# Designing a minibinder against a HicB family antitoxin

A tryptophan on one of the target's helices is the landmark of this site, with glutamates nearby and a set of strands alongside. The target is a type II toxin-antitoxin system HicB family antitoxin from a Chloroflexota bacterium, and the binder is an 88-residue helical miniprotein. Every structure and binding outcome here is a computer prediction, not a measurement.

Target sequence: MDVHDYVRLPYHIGMMRSETVDGNVGWVSWVEELEGCISQGETPAEAASMIYEAMELWIETALESGEAVPFPRPEPAHSGRFQVRLPSSLHTALVRAAEREGVSLNQYVSNSLAAASGWWEVDEGIPARVS

Starting binder: SRRVLRALFRFWRRFPARRRREGRPASVSREETFKALFILLFSARDPEVRRLSEEEQIREVRRAFRRHGLRALEESPDFDRLVREAFA

Computed backbone of the complex, before any changes:
């Protein structure tokens, strides 16, 4: 695998607001699985963009040194199934909302939990990277 | 900033392996890594530091590393190269 192949893998990227050594507020980013792979930006968008360039450089230097590149950690092994107890009035409201949307109760609740947690399924049709 | 990142990542390749061979802890905290990056970026952008000689630039950056608690990094035999590459 080359650098381009690795960068496409689902590495876990962290980001947080931070104070720079000169006292300004900025944003830092890192790759969880790649020790010391970091970057920064003046805005969150910049830090998010720059971490991919940093990944390329980190992986490049690792390969140049003959070191193995760690793979991303696997996703947690949660089944995606769990139970909740709801007030009966909330349960009724959810059933009615799902009917209005023309979806199953399960789909409506799943979509609502995704929105509330900031999770979303990537469905933009990103092409398979054949070349 | 690519120059600084490349210099730092090359330094990271040498630093953990050397410390493991010496029987010392290999890892550097994420906080220490960010401090190192910020010091290098800030110093490389500072016009007053840029006009200094190479030797003076290294001394200025070494002083900053000490001031921010990065003694293990500035004591590395590869430190001067790190600064030189970051400023190139």

At the start, binder helix 1 lies against the target helix, with F9 and R13 both touching that tryptophan, W58. Binder helix 2 covers the target's strands and the loop at V21 and D22. Each design is built on the current lead, meaning the best binder so far, and compared with it.

## Design 1: L5F, I39Y and R45H

Here L5F, I39Y and R45H are examined together, and predicted binding is diminished. In binder helix 1, L5 rests on target A54 and L57, while the bulkier F5 trades L57 for S39. In helix 2, Y39 keeps the contact with target V21, and position 45 has no steady partner either way.

Binder F38 also loses target V28 and Q40, and binder L41 loses Q40. Helix 2 may be sitting less snugly, but no single edit can be blamed. The start remains the current lead.

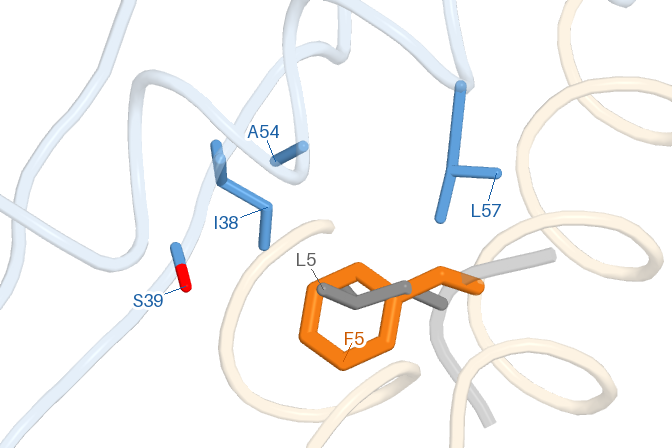
L5F near target S39, A54 and L57, with the old side chain in gray, the new one in orange and target residues in blue. Here and below, any dashes link polar atoms that lie close in one sampled model; some don't hold up in repeat predictions, and the text doesn't count them.

## Design 2: R13S and R30L

Adding R13S and R30L should make binding much weaker. In the lead, R13 packs against target W58, T61 and A62, hydrogen bonds to T61 and the W58 backbone, and forms a salt bridge with E67. R30, in helix 2, lies against target W30.

Serine is probably too short to cover the same surface, though R30L may contribute too. The variant cannot be placed reliably on the target, and both edits are dropped.

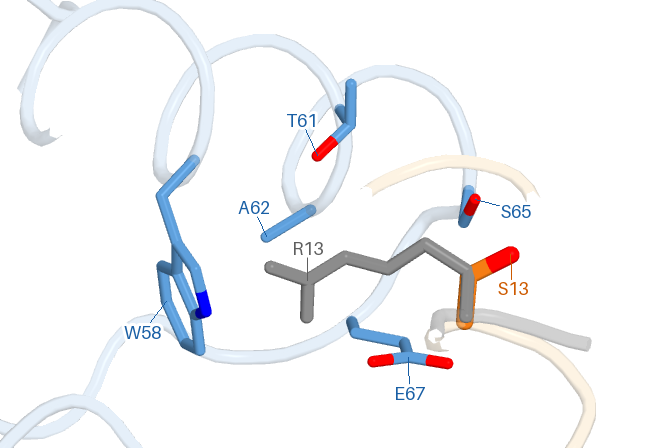
R13S laid onto the earlier design's pose, beside target W58, T61, A62 and E67.

## Design 3: R6I and R10H

With R6I and R10H, the binder likely ranks far below the current lead. Both sit in helix 1, where R6 grazes target L57 and E60 and R10 rests on T61. No trustworthy bound structure emerges, and those modest contacts hardly explain so large a drop. Losing positive charge beside an acidic helix is one possible reason, and both arginines stay.

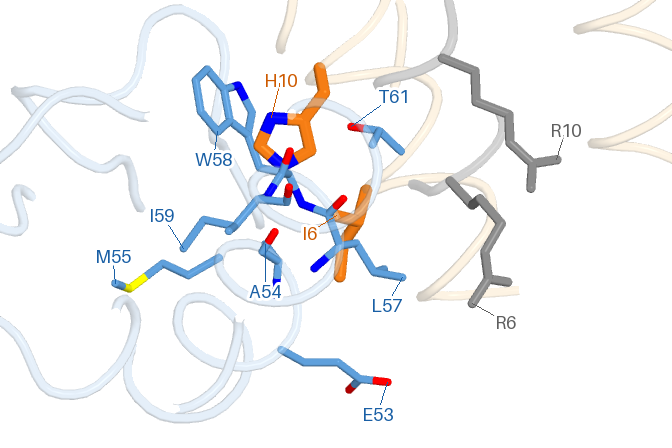
R6I and R10H laid onto the earlier design's pose, near target L57, W58 and T61.

## Design 4: L37I

As far as predicted binding goes, L37I is detrimental. Leucine at this helix 2 position touches target strand residues I38 and S39, whereas isoleucine reaches only I38. Binder W12 loses target G36 and binder F34 loses S29, although R6 settles onto L57.

The two side chains are the same size, so shape is the likely issue: isoleucine branches closer to the backbone and may disturb the fit. L37 stays.

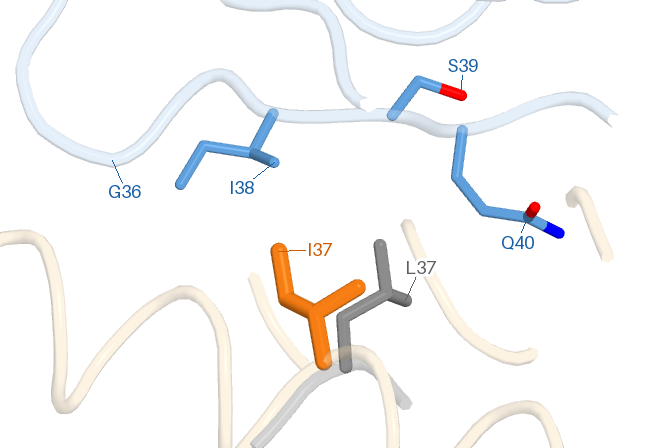
L37I beside target I38 and S39.

## Design 5: R2H and L5I

Here the edits are R2H and L5I, and modelled binding is greatly diminished. In the lead, both helix 1 residues touch target L57, and L5 also covers A54. The variant has no dependable pose. A shorter side chain at 2 and a differently branched one at 5 could loosen this end of the helix, but their effects cannot be separated. Neither is kept.

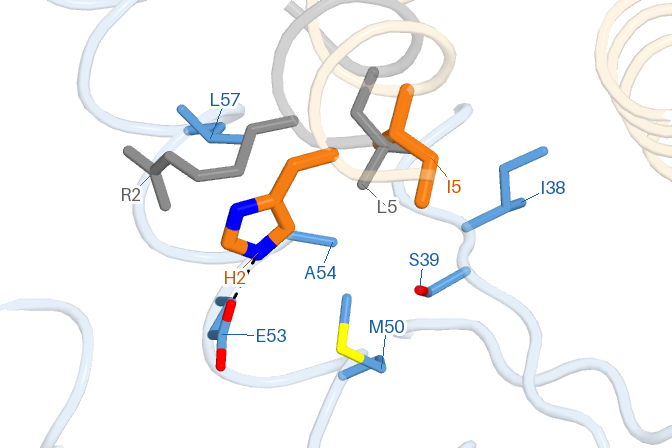
R2H and L5I near target E53, A54 and L57.

## Design 6: L8T and F38L

Adding L8T and F38L is expected to make binding far weaker. Binder L8, in helix 1, only brushes target I38, while F38 in helix 2 spans T20, V21, V28 and Q40. Leucine may fit that patch poorly, or threonine, which is less comfortable in helices, may unsettle helix 1. With no reliable complex to inspect, the cause stays open, and the lead is unchanged.

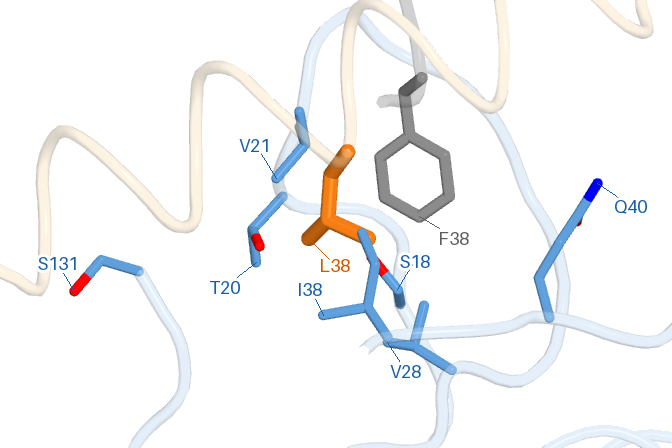
F38L near target T20, V21, V28 and Q40.

## Design 7: F9Y and T33H

With F9Y and T33H, the binder likely falls below the current lead. Y9 keeps phenylalanine's contacts with target C37, A54, L57, W58 and T61, and adds a hydrogen bond to the I38 backbone. In helix 2, H33 touches target G36 and I38 just as threonine does. The contacts alone do not explain the decline, and the pair is set aside.

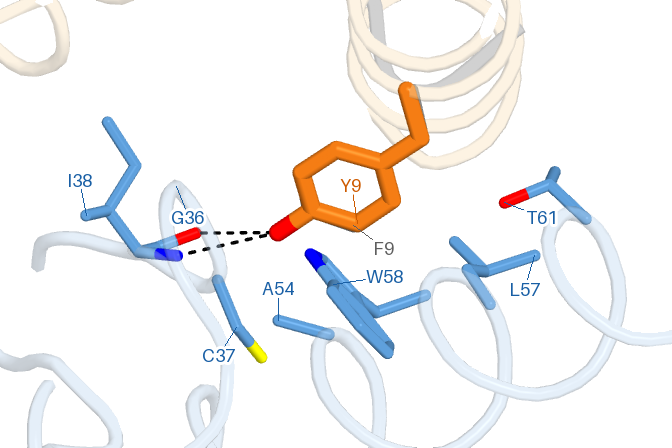
F9Y among target C37, I38, A54, L57, W58 and T61.

## Design 8: F9Y

For predicted binding, F9Y alone is detrimental. The ring again keeps its neighbors and gains the hydrogen bond to the target I38 backbone, so a decline does not require T33H. A buried hydroxyl has to shed its water and find room, and in this largely nonpolar pocket the new bond may not repay that cost. F9 stays.

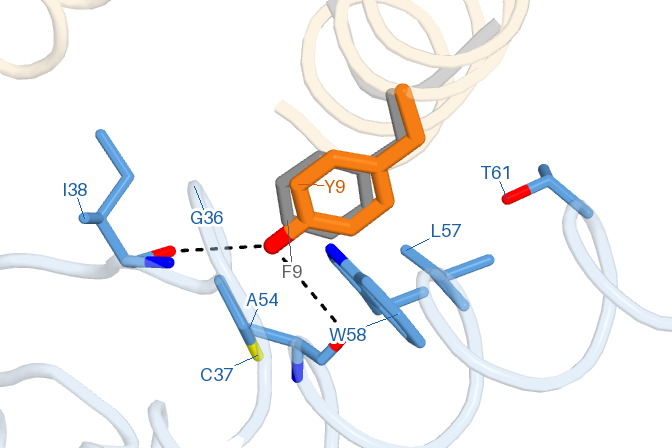
F9Y as a single edit, near target I38, L57 and W58.

## Design 9: V28I and H68Y

Here V28I and H68Y are examined, and predicted binding is enhanced. Binder V28, in a loop, grazes target E35, while I28 has no steady partner. In helix 4, H68 packs against target V21, which Y68 only skims.

Binder W12 gains target E35, but T33 loses G36 and I39 loses V21. These shifts do not clearly account for the gain or credit either edit. Both carry forward into the new lead.

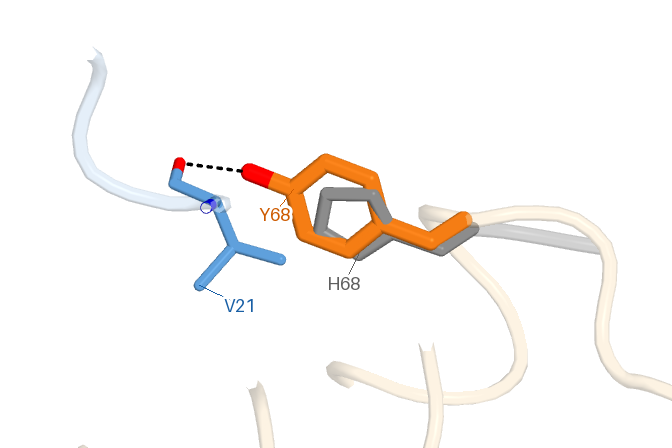
H68Y beside target V21.

## Design 10: F9L and R30F

Adding F9L and R30F should weaken binding sharply. Leucine replaces the ring nestled among target C37, A54, L57, W58 and T61. Phenylalanine replaces an arginine that, in this lead, both lies on target W30 and pairs with E32.

An underfilled pocket and a lost salt bridge are both plausible causes, but the variant's placement is too uncertain to tell. Both edits are discarded.

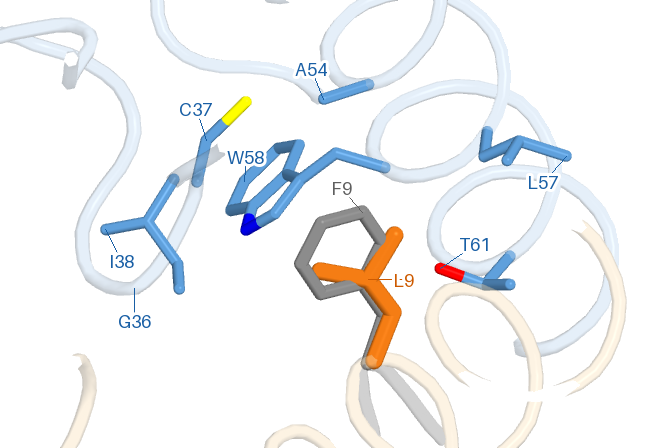
F9L laid onto the earlier design's pose, among target C37, A54, L57 and W58.

## Design 11: W12K

With W12K, the binder likely ranks well below the current lead. In helix 1, W12 covers target loop residues E35 and G36, while lysine keeps only G36 and forms no salt bridge with E35. Binder R30 loses its pairing with target E32 and F34 loses W30, although R2 picks up E56.

This loop seems to suit a broad ring better than a flexible, charged chain, despite the nearby acid. The edit is not kept.

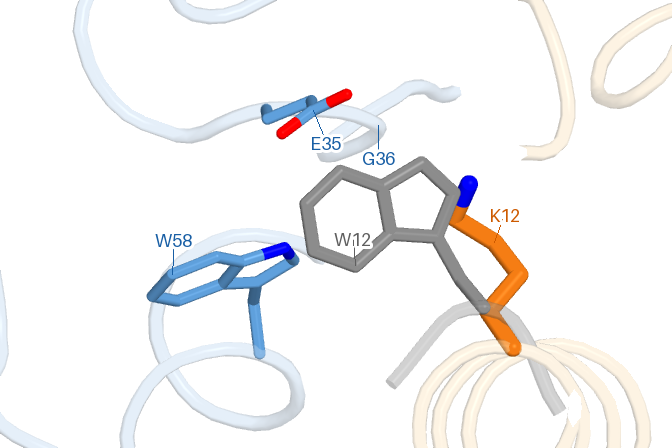
W12K beside target E35, G36 and W58.

## Design 12: R13M and F38Q

As far as modelled binding goes, R13M with F38Q is beneficial. M13 gives up arginine's hydrogen bonds and salt bridge but packs along target W58, T61, A62, S65 and E67. Q38 loses target V28 and Q40, keeps T20 and V21, and hydrogen bonds to the V21 backbone.

Binder R2 gains a salt bridge with target E60, F34 shifts from W30 and I38 to S18 and Q40, and L37 loses S39. Neither edit is isolated, but evidently the model can do without a charge at 13 or a ring at 38. This becomes the current lead.

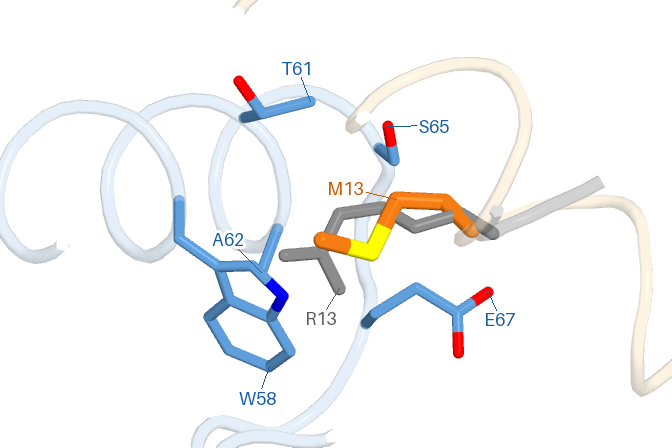
R13M along target W58, T61, A62, S65 and E67.

## Design 13: P16R

Here P16R is examined, and it enhances predicted binding. Proline has no steady target contact, and arginine only grazes W58. Elsewhere, binder R20 gains a salt bridge with target E67 and F34 regains I38, while Q38 loses its bond to the V21 backbone.

The benefit is probably indirect: removing proline may let helix 1 adopt a better shape, and positive charge suits the acidic surroundings. P16R joins the lead.

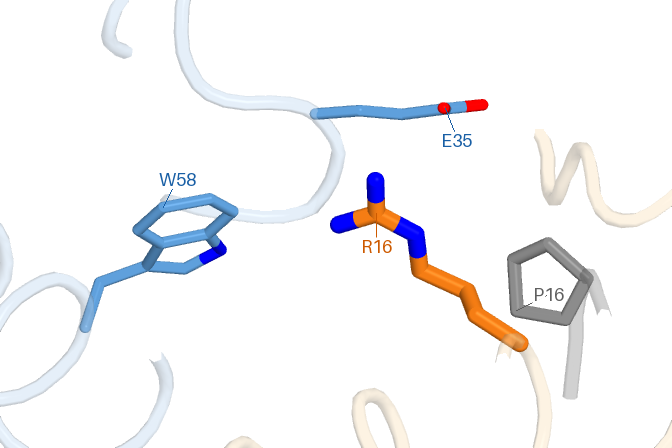
P16R near target E35 and W58.

## Design 14: L5F and K35Q

Adding L5F and K35Q should leave binding about the same. Position 5 swaps target A54 for S39, and position 35, in helix 2, loses a faint touch on V21. Binder R16 gains a salt bridge with target E35. The small gains and losses may cancel, and the lead stands without these edits.

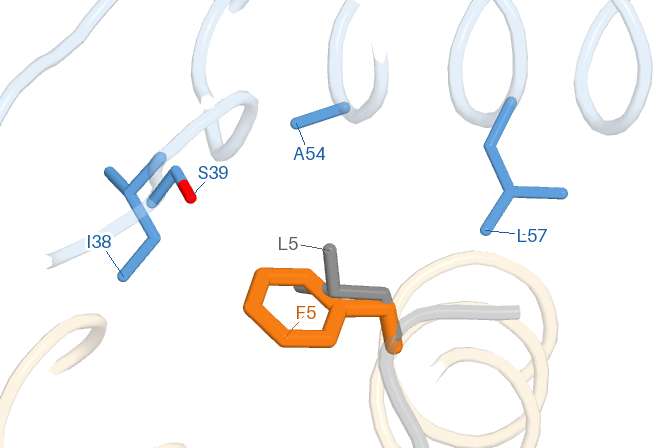
L5F near target S39, A54 and L57.

## Design 15: S27H and R51A

With S27H and R51A, the binder likely ranks alongside the current lead. In the binder loop, H27 keeps serine's hydrogen bond to target E35 and adds packing, but the I28 backbone loses its own bond to E35. Position 51, in helix 3, has no steady target contact before or after. It looks like an even trade, and neither edit is adopted.

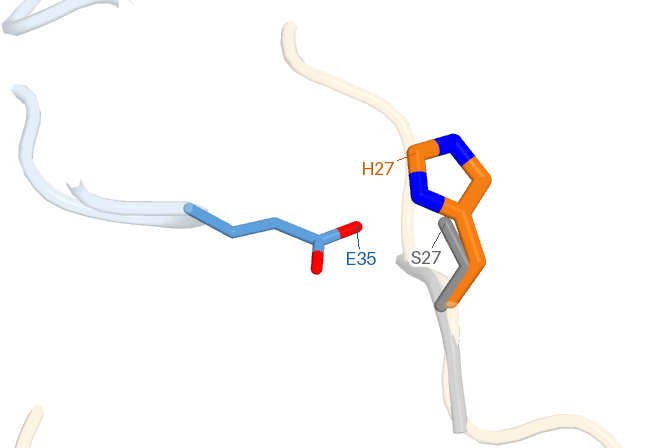
S27H beside target E35.

## Design 16: M13R and Y68R

For predicted binding, M13R with Y68R is detrimental. R13 recovers its hydrogen bonds to target W58 and T61 and its salt bridge with E67, but lacks methionine's contact with S65. R68 still touches target V21, without the backbone hydrogen bond that Y68 makes in this lead.

Binder W12 also loses target E35, and R6 loses L57. Either edit could be responsible, and the restored salt bridge is not enough to prevent the decline. Both are dropped.

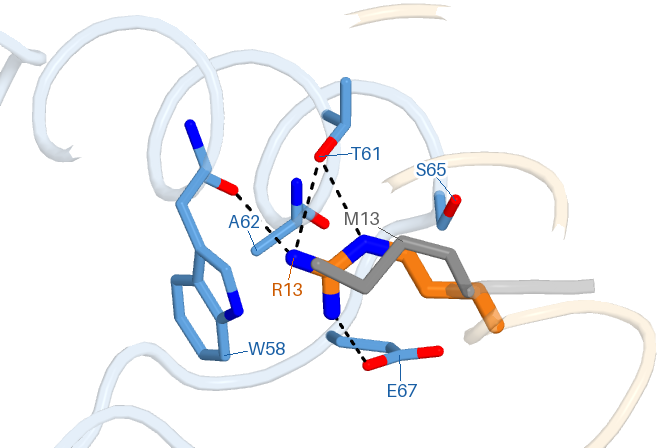
M13R near target W58, T61, S65 and E67.

## Design 17: W12F, M13H and T33S

Here W12F, M13H and T33S are combined, and predicted binding is enhanced. F12 rests on target G36, giving up tryptophan's packing and backbone hydrogen bond at E35. H13 loses S65 and E67 but keeps W58, T61 and A62, now hydrogen bonding to T61 and to the W58 and A62 backbones. S33 keeps target I38 and releases G36.

Binder R16 and Q38 gain hydrogen bonds to the target E35 and V21 backbones respectively, while F9 loses T61 and F34 loses S18. Histidine's mix of packing and polar bonding is an appealing explanation, but the credit belongs to the set. All three enter the lead.

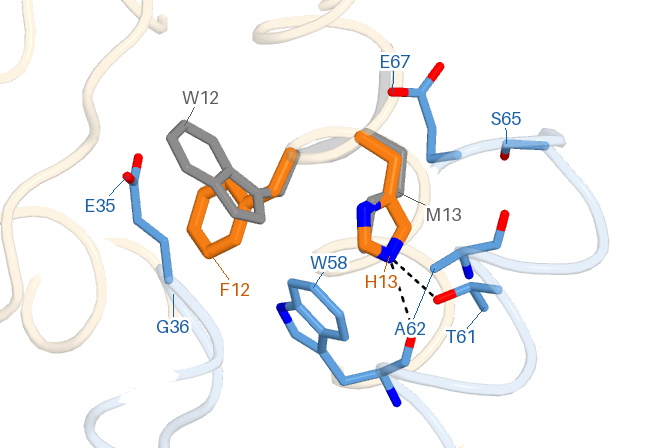
W12F and M13H near target E35, G36, W58, T61 and A62.

## Design 18: S33G

Adding S33G should make little difference to binding. Serine packs against target I38, which glycine only brushes, and binder Y68 gains a hydrogen bond to the V21 backbone. The serine side chain seems to contribute little, and the lead stays as it is.

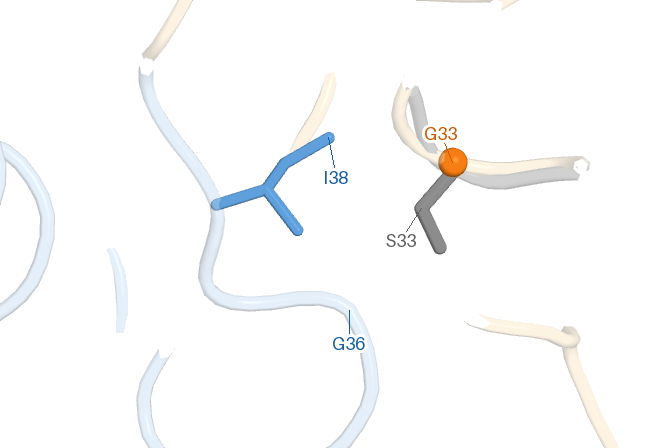
S33G beside target G36 and I38.

## The resulting binder

Design 17 is the best overall and is predicted to bind far better than the start, with a confidently modelled interface. Relative to the start, it carries W12F, R13H, P16R, V28I, T33S, F38Q and H68Y.

Final binder: SRRVLRALFRFFHRFRARRRREGRPASISREESFKALQILLFSARDPEVRRLSEEEQIREVRRAFRRYGLRALEESPDFDRLVREAFA

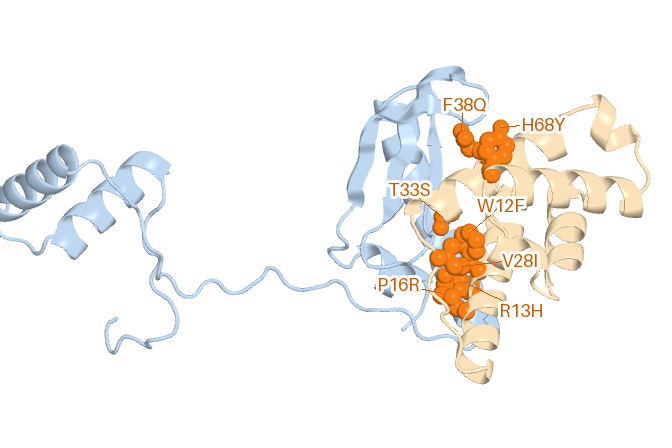
The final complex, with the target in pale blue, the binder in pale orange and side chains that differ from the start as orange spheres.

## What this target wants from a binder

Along the target helix, the predictions favor phenylalanine at binder position 9 against C37, A54, L57 and W58, with L5 nearby. Position 13 appears to need enough side chain to cover target W58, T61 and A62, and the best design uses histidine. Position 12 favors an aromatic ring over the target's E35 and G36 loop. Arginines line this acidic surface: binder R10 pairs with target E64, R20 pairs with E67, and R16 bonds to the E35 backbone.

On the strand side, the favored arrangement puts binder L37 on target I38 and S39, R30 on W30, F34 on V28, and Q38, F42 and Y68 around V21. Glutamine at 38 offers hydrogen bonds to target Q40 and the V21 backbone, while position 33 can be small.

The clearest things to avoid, going by single edits, are tyrosine at 9, lysine at 12, isoleucine at 37 and proline at 16. Replacing the arginines at 2, 6, 10 or 30 looks risky, though each is only tried alongside another edit. An extra hydrogen bond or salt bridge does not by itself make a better predicted binder.